Target, a cyclophilin-like domain-containing protein from Actinomycetes: MHDTPIHLIIGDDIVGATVWDTPTGRDLLDRLPVTLTFADFGGQEKVARLDGGLTMEGMPSGDDPEVGDLGYYAPNGVVVLYTGEVGFWNGIARIGRMEGDLSVITEHHDDFTVTIERAG

Starting design, a 69-residue minibinder: RLSPRLRRKFEALAKRFPPLDERSLTIEGIEAISEQYSDPEERRRARRFRREFLDEEMQERLEEIEAAQ

The predicted pose of the binder on its target:
Amino acid sequence: MHDTPIHLIIGDDIVGATVWDTPTGRDLLDRLPVTLTFADFGGQEKVARLDGGLTMEGMPSGDDPEVGDLGYYAPNGVVVLYTGEVGFWNGIARIGRMEGDLSVITEHHDDFTVTIERAG
Amino acid sequence: RLSPRLRRKFEALAKRFPPLDERSLTIEGIEAISEQYSDPEERRRARRFRREFLDEEMQERLEEIEAAQ
């Protein structure tokens, strides 16, 4: 199948993103819409716990995400918005990519709520 | 700004990875740990230690957020 457009709704702002057709990405799509509280972690990622977690079956054991990626870090069961370089780590799944100006996300230094839904 | 639990874990592990100190527990400090060791096995252990510690710190932060909701 193909990539699926989604929206990250943050207050009055909307950040477009794409979820790729991977096992973990498809599992995330089956959970939408969802509202999660994201926290900054180390200035390089925003993380939010997703109840029940996502499957990693069929994914590489780890990955090296790029800035702007949407990911999942299985050891902590978190959806991740990558805002900086983190390097390769076992347990990281790359599942999509945020589009456009990420300042809406990078400007949050405190916790913030995101509603994630399919676009359309 | 370590919780008492993480401080105890750090102290238990510091015996295996001197010269760790509290400043080494920032992201910058922990990333520099591997540069302090020339032995590849020690660098791999230091890198694994960094990730395990950061995973526990993240989990504590997430629990704080959930408790505040």

The site lay largely on the target's strands, where hydrophobic F41, V47 and V78 mixed with Y73, polar T37 and Q44, and charged E45 and R49. A helix supplied N76, and loops added G42, V86, F88, W89 and D111.

All structures and outcomes here were computed, and none was measured in the lab. Each mutant was built on and compared with the best design so far, called the reference.

## Mutant 1: E57L

With E57L, in the binder's third helix, the modelled interface improved. The starting design had no reliable placement on the target, whereas the mutant docked with L57 against target F41. Leucine probably suited that aromatic ring better than a charged glutamate did. This became the reference.

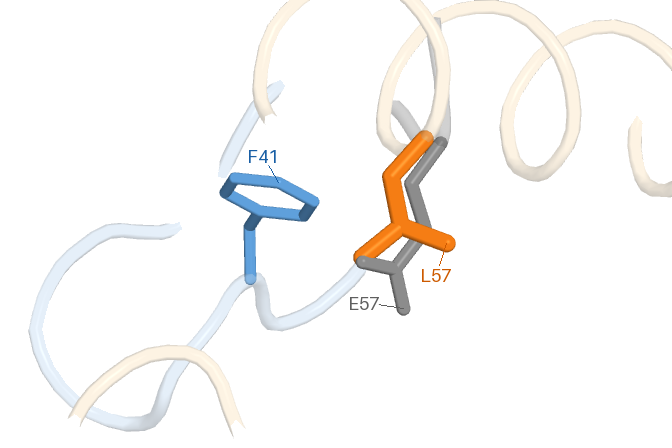
E57L beside target F41, with the old side chain gray, the new one orange and the target blue. Each close-up shows one of several predicted models, with close polar atoms joined by dashes; the description keeps to bonds found in a majority of the models.

## Mutant 2: L62Y

L62Y, further along helix 3, came out far behind in the prediction. Binder L62 had rested against target R49 and V78, and with tyrosine there was no dependable binding mode. The larger, rigid ring may not have fitted.

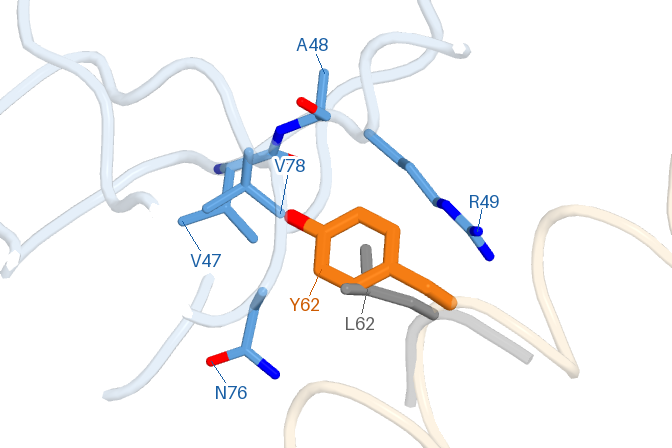
L62Y with target V47, A48, R49, N76 and V78.

## Mutant 3: D55S

D55S was predicted to be very damaging. From helix 3, D55 had lain against target Y73 and hydrogen-bonded to it, with a backbone hydrogen bond to target N76 as well. The mutant could not be placed reliably, perhaps because serine was too short to reach Y73.

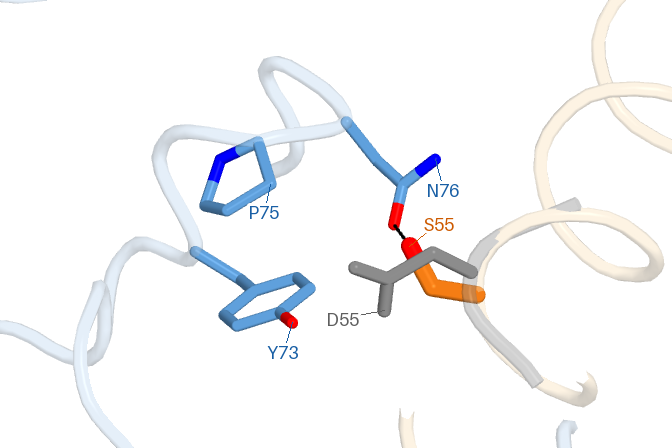
D55S with target Y73, P75 and N76.

## Mutant 4: L62A

Predicted affinity decreased sharply with L62A, and no convincing complex formed. Alanine's methyl group probably could not cover the surface of target R49 and V78 as leucine had.

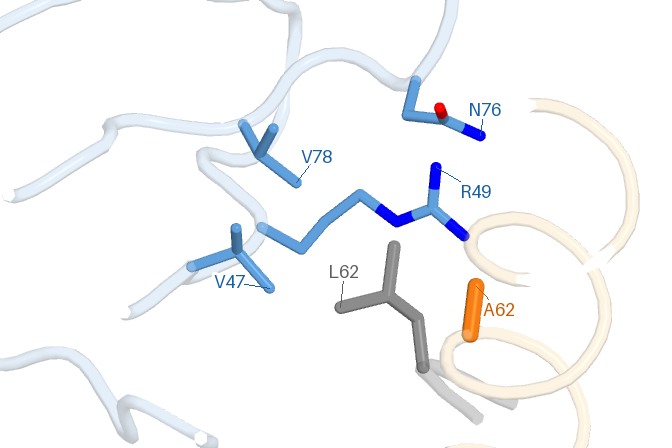
L62A laid onto the earlier design's pose, near target V47, R49, N76 and V78.

## Mutant 5: M58L

M58L made the modelled interface deteriorate severely. M58, in helix 3, had nestled among target F41, V47, N76 and V78, and without it the docking became uncertain. Leucine is also hydrophobic, so methionine's flexible, unbranched shape seemed to matter.

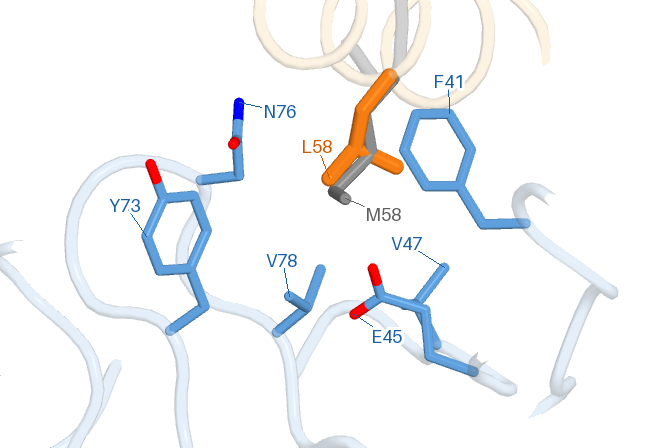
M58L among target F41, E45, V47, Y73, N76 and V78.

## Mutant 6: L62D

L62D fell far behind in the prediction, with no trustworthy placement. Aspartate could in principle pair with target R49, but losing leucine's hydrophobic contact with R49 and V78 apparently mattered more.

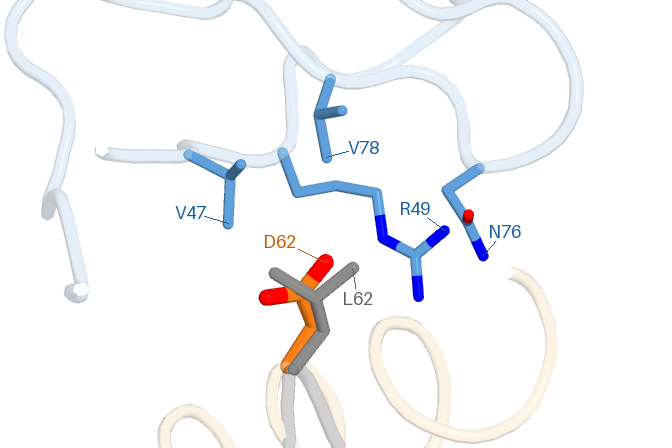
L62D laid onto the earlier design's pose, near target V47, R49, N76 and V78.

## Mutant 7: I27A + E28S + Q59E

With I27A + E28S + Q59E, predicted affinity increased greatly. In helix 2, I27 had leaned on target F41 and G42, while A27 lay against V86 and W89 and made a backbone hydrogen bond to Q44. E28 had lacked a steady partner, but S28 hydrogen-bonded to target Q44 through backbone and side chain. In helix 3, Q59's hydrogen bond to target R49 became a salt bridge from E59, which also bonded to target N76.

Elsewhere, binder T26 met target G42, and binder I30 gained contact with target W89 while binder R50 lost it. Smaller side chains may have let helix 2 settle closer, though no single replacement could be credited. All three entered the reference.

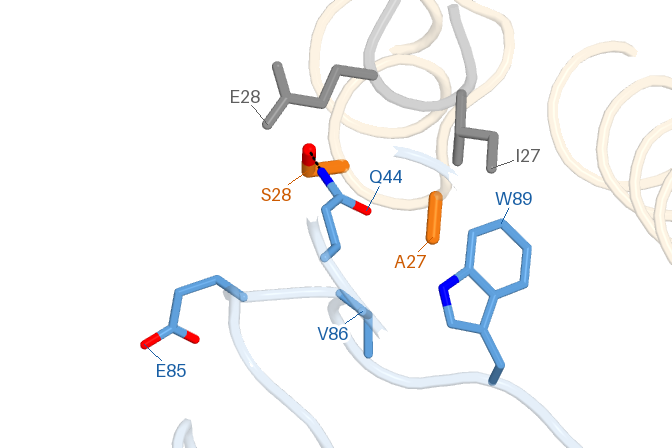
I27A and E28S with target Q44, E85, V86 and W89, the old binder laid onto the new pose.

## Mutant 8: R47Q + M58L + E66Y

R47Q + M58L + E66Y, all in helix 3, was predicted to be highly damaging. Q47 stayed against target W89 but lost R47's hydrogen bond to the backbone of target F88. L58 kept target F41 and N76 but no longer reached V47. Y66 traded a salt bridge with target R49 for packing against T37 and R49 and hydrogen bonds to their backbones.

Binder I65 also gained target A39, and binder S28 lost its backbone bond to Q44. The blame could not be divided, although M58L had already done harm alone.

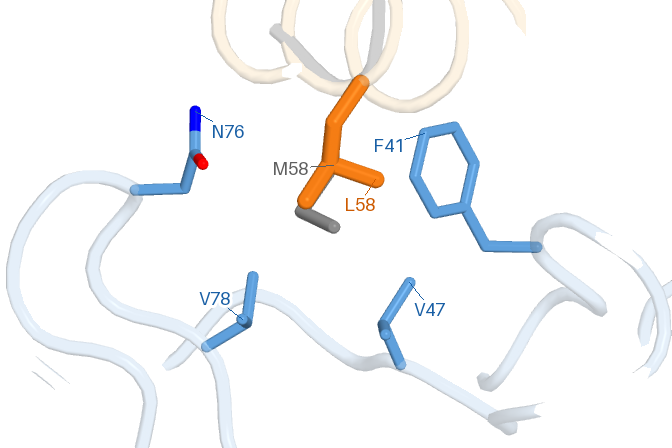
M58L with target F41, V47, N76 and V78.

## Mutant 9: E31N

E31N, in helix 2, came out ahead in the prediction. E31 had only grazed target W89, whereas N31 sat against it, and binder T26 gained a hydrogen bond to target Q44. A shorter, neutral amide was plausibly easier to hold beside the indole ring. The replacement was carried forward.

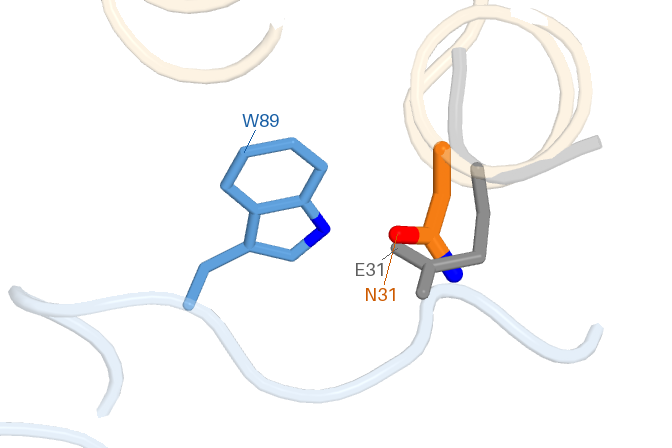
E31N beside target W89.

## Mutant 10: M58W

With M58W, predicted affinity decreased steeply. Methionine had fitted among target F41, V47 and N76, but the mutant found no reliable binding mode. As with leucine, a hydrophobic side chain of another shape apparently could not stand in.

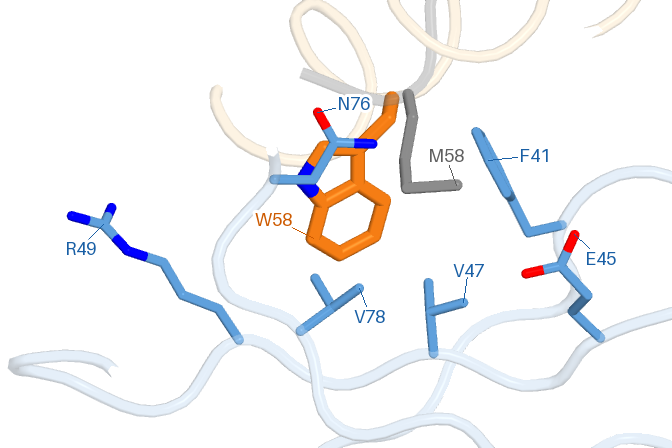
M58W among target F41, E45, V47, R49, N76 and V78.

## Mutant 11: G29M

G29M caused a large deterioration of the modelled interface. G29, in helix 2, had just brushed target Q44. M29 found no lasting partner, and binder T26 lost its hydrogen bond to Q44. These small contact changes did not fully explain so large a drop.

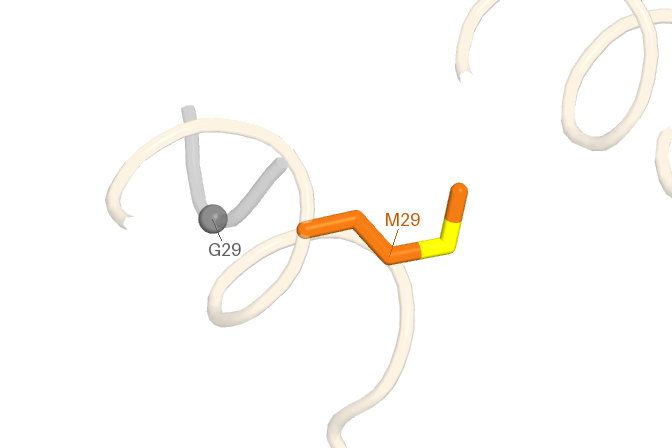
G29M, the old binder laid onto the new pose, with no target residue close enough to draw.

## Mutant 12: R47M

The prediction put R47M far behind. Arginine had bonded to the backbone of target F88 and lain against W89, while methionine, which cannot donate that bond, held neither. Binder R51 also lost target Y73, and binder T26 its bond to Q44. New contacts from binder N31, L54 and I65, to target V86, W89 and A39 respectively, evidently did not compensate.

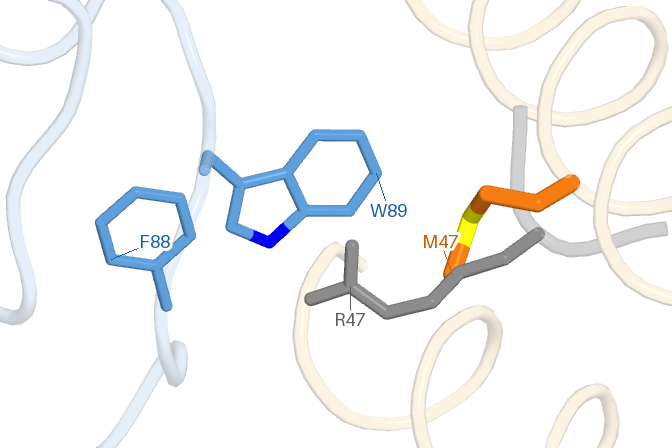
R47M with target F88 and W89.

## Mutant 13: T26N + L62E + E66W

Under T26N + L62E + E66W, the modelled interface deteriorated badly. In the reference, loop residue T26 had engaged target G42 and Q44, L62 had covered R49 and V78, and E66 had paired with R49. No credible complex remained. Earlier results at position 62 made L62E a suspect, but it was not tested alone.

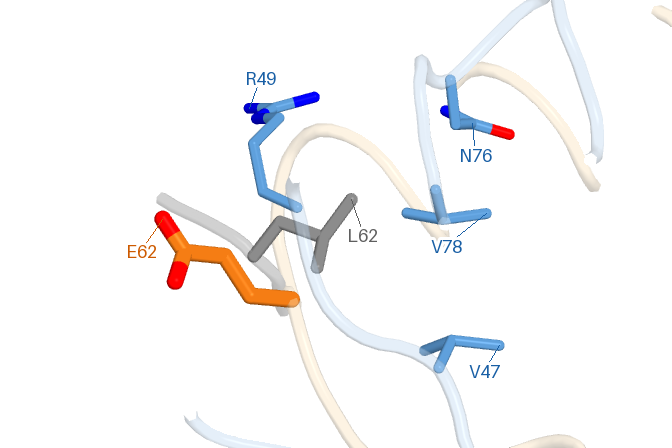
L62E laid onto the earlier design's pose, near target V47, R49, N76 and V78.

## Mutant 14: R51M

R51M, in helix 3, was predicted to be strongly damaging. Methionine preserved contact with target W89 but gave up arginine's packing and hydrogen bond with Y73, suggesting that the polar tip mattered. Binder N31 gained a bond to the backbone of target V86, while binder T26 lost its bond to Q44.

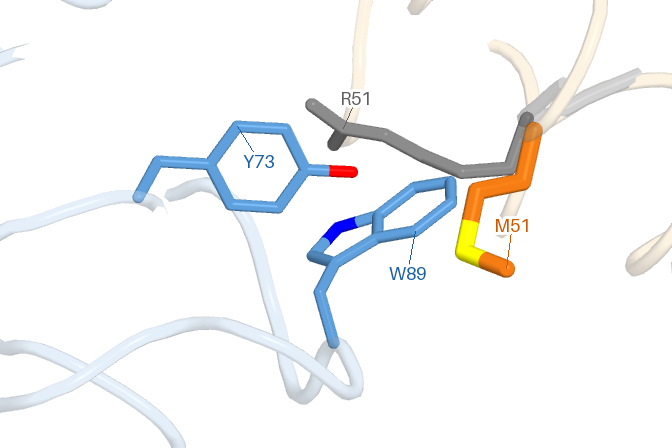
R51M with target Y73 and W89.

## Mutant 15: A27S

A27S was predicted to be tolerated, with little change either way. Serine kept the backbone bond to target Q44 and the contact with V86, added a hydrogen bond to E45 and lost W89. Gain and loss may have cancelled, and the reference kept alanine.

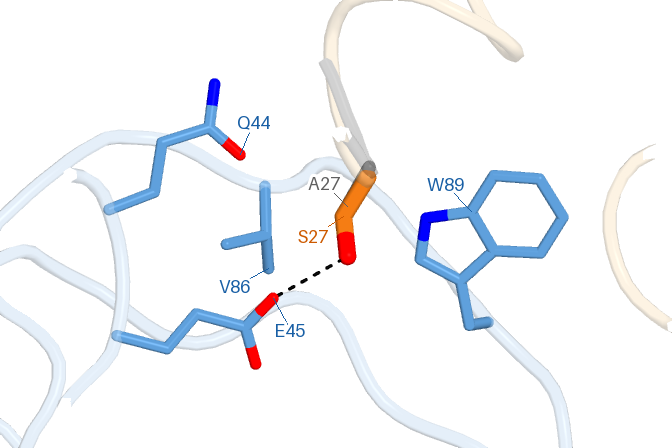
A27S with target Q44, E45, V86 and W89.

## Mutant 16: E63N

E63N left predicted affinity essentially unchanged. E63, in helix 3, had hardly reached target R49, while N63 hydrogen-bonded to it. That bond may have added little because binder E59 and E66 already engaged R49. The replacement was not kept.

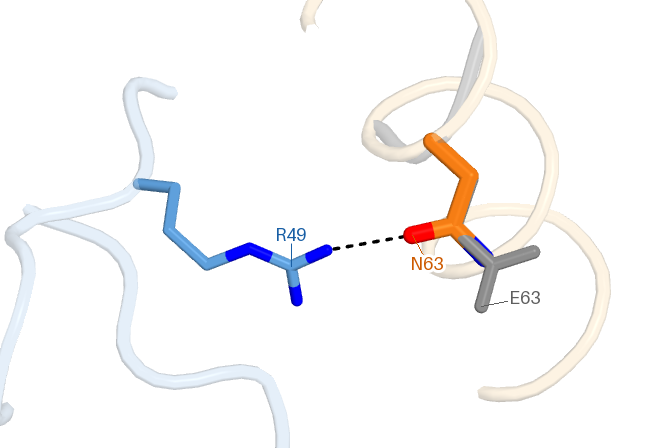
E63N beside target R49.

## Mutant 17: I65Y

I65Y came out far behind in the prediction. Near the end of helix 3, I65 had rested on target T37 and D111, and with tyrosine the binder's placement became uncertain. The ring was possibly too bulky there.

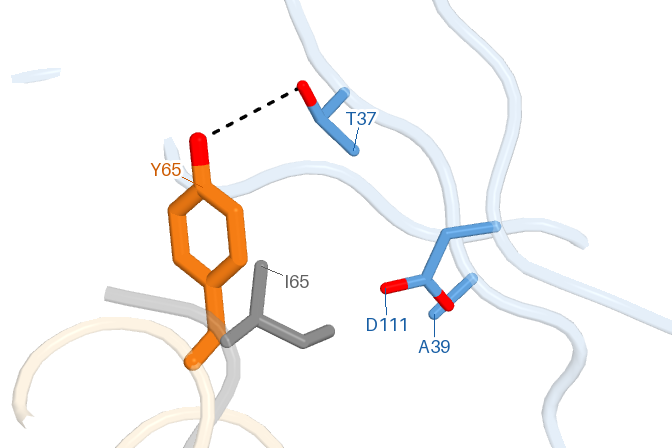
I65Y with target T37, A39 and D111.

## The final design

The best design overall was mutant 9, carrying I27A + E28S + E31N + E57L + Q59E. It came out far ahead of the start, with a confidently modelled interface.

Final sequence: RLSPRLRRKFEALAKRFPPLDERSLTASGINAISEQYSDPEERRRARRFRREFLDELMEERLEEIEAAQ

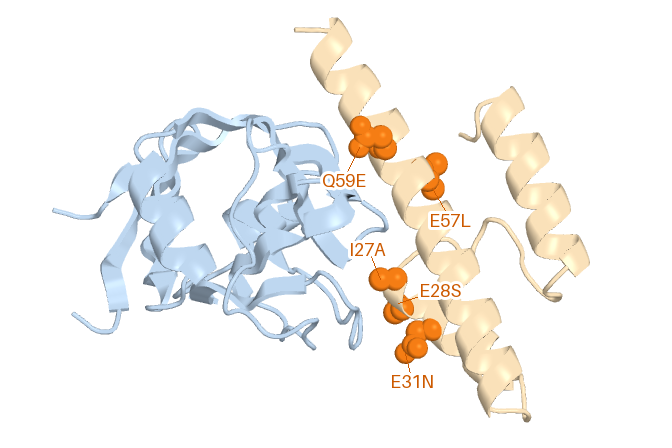
The whole final complex, target pale blue and binder pale orange, with side chains that differ from the start as orange spheres.

## What this target wants

The predictions favored a hydrophobic face on binder helix 3: L54 and L57 on target F41, flexible M58 among F41, V47 and N76, and L62 against R49 and V78. Around it, they favored polar partners, with binder R47 bonding to the target's F88 backbone, R51 and D55 to Y73, and acidic E59 and E66 pairing with R49. On helix 2, they favored small residues at 27 and 28 near target Q44, a gain seen only together with E59, and neutral N31 against target W89.

The changes to avoid, by these predictions, were leucine or tryptophan at binder position 58, aromatic, tiny or acidic residues at 62, and added bulk at 29 or 65. Removing the charged groups at 47, 51 or 55 was also costly, while a new hydrogen bond from 27 or 63 brought no clear gain.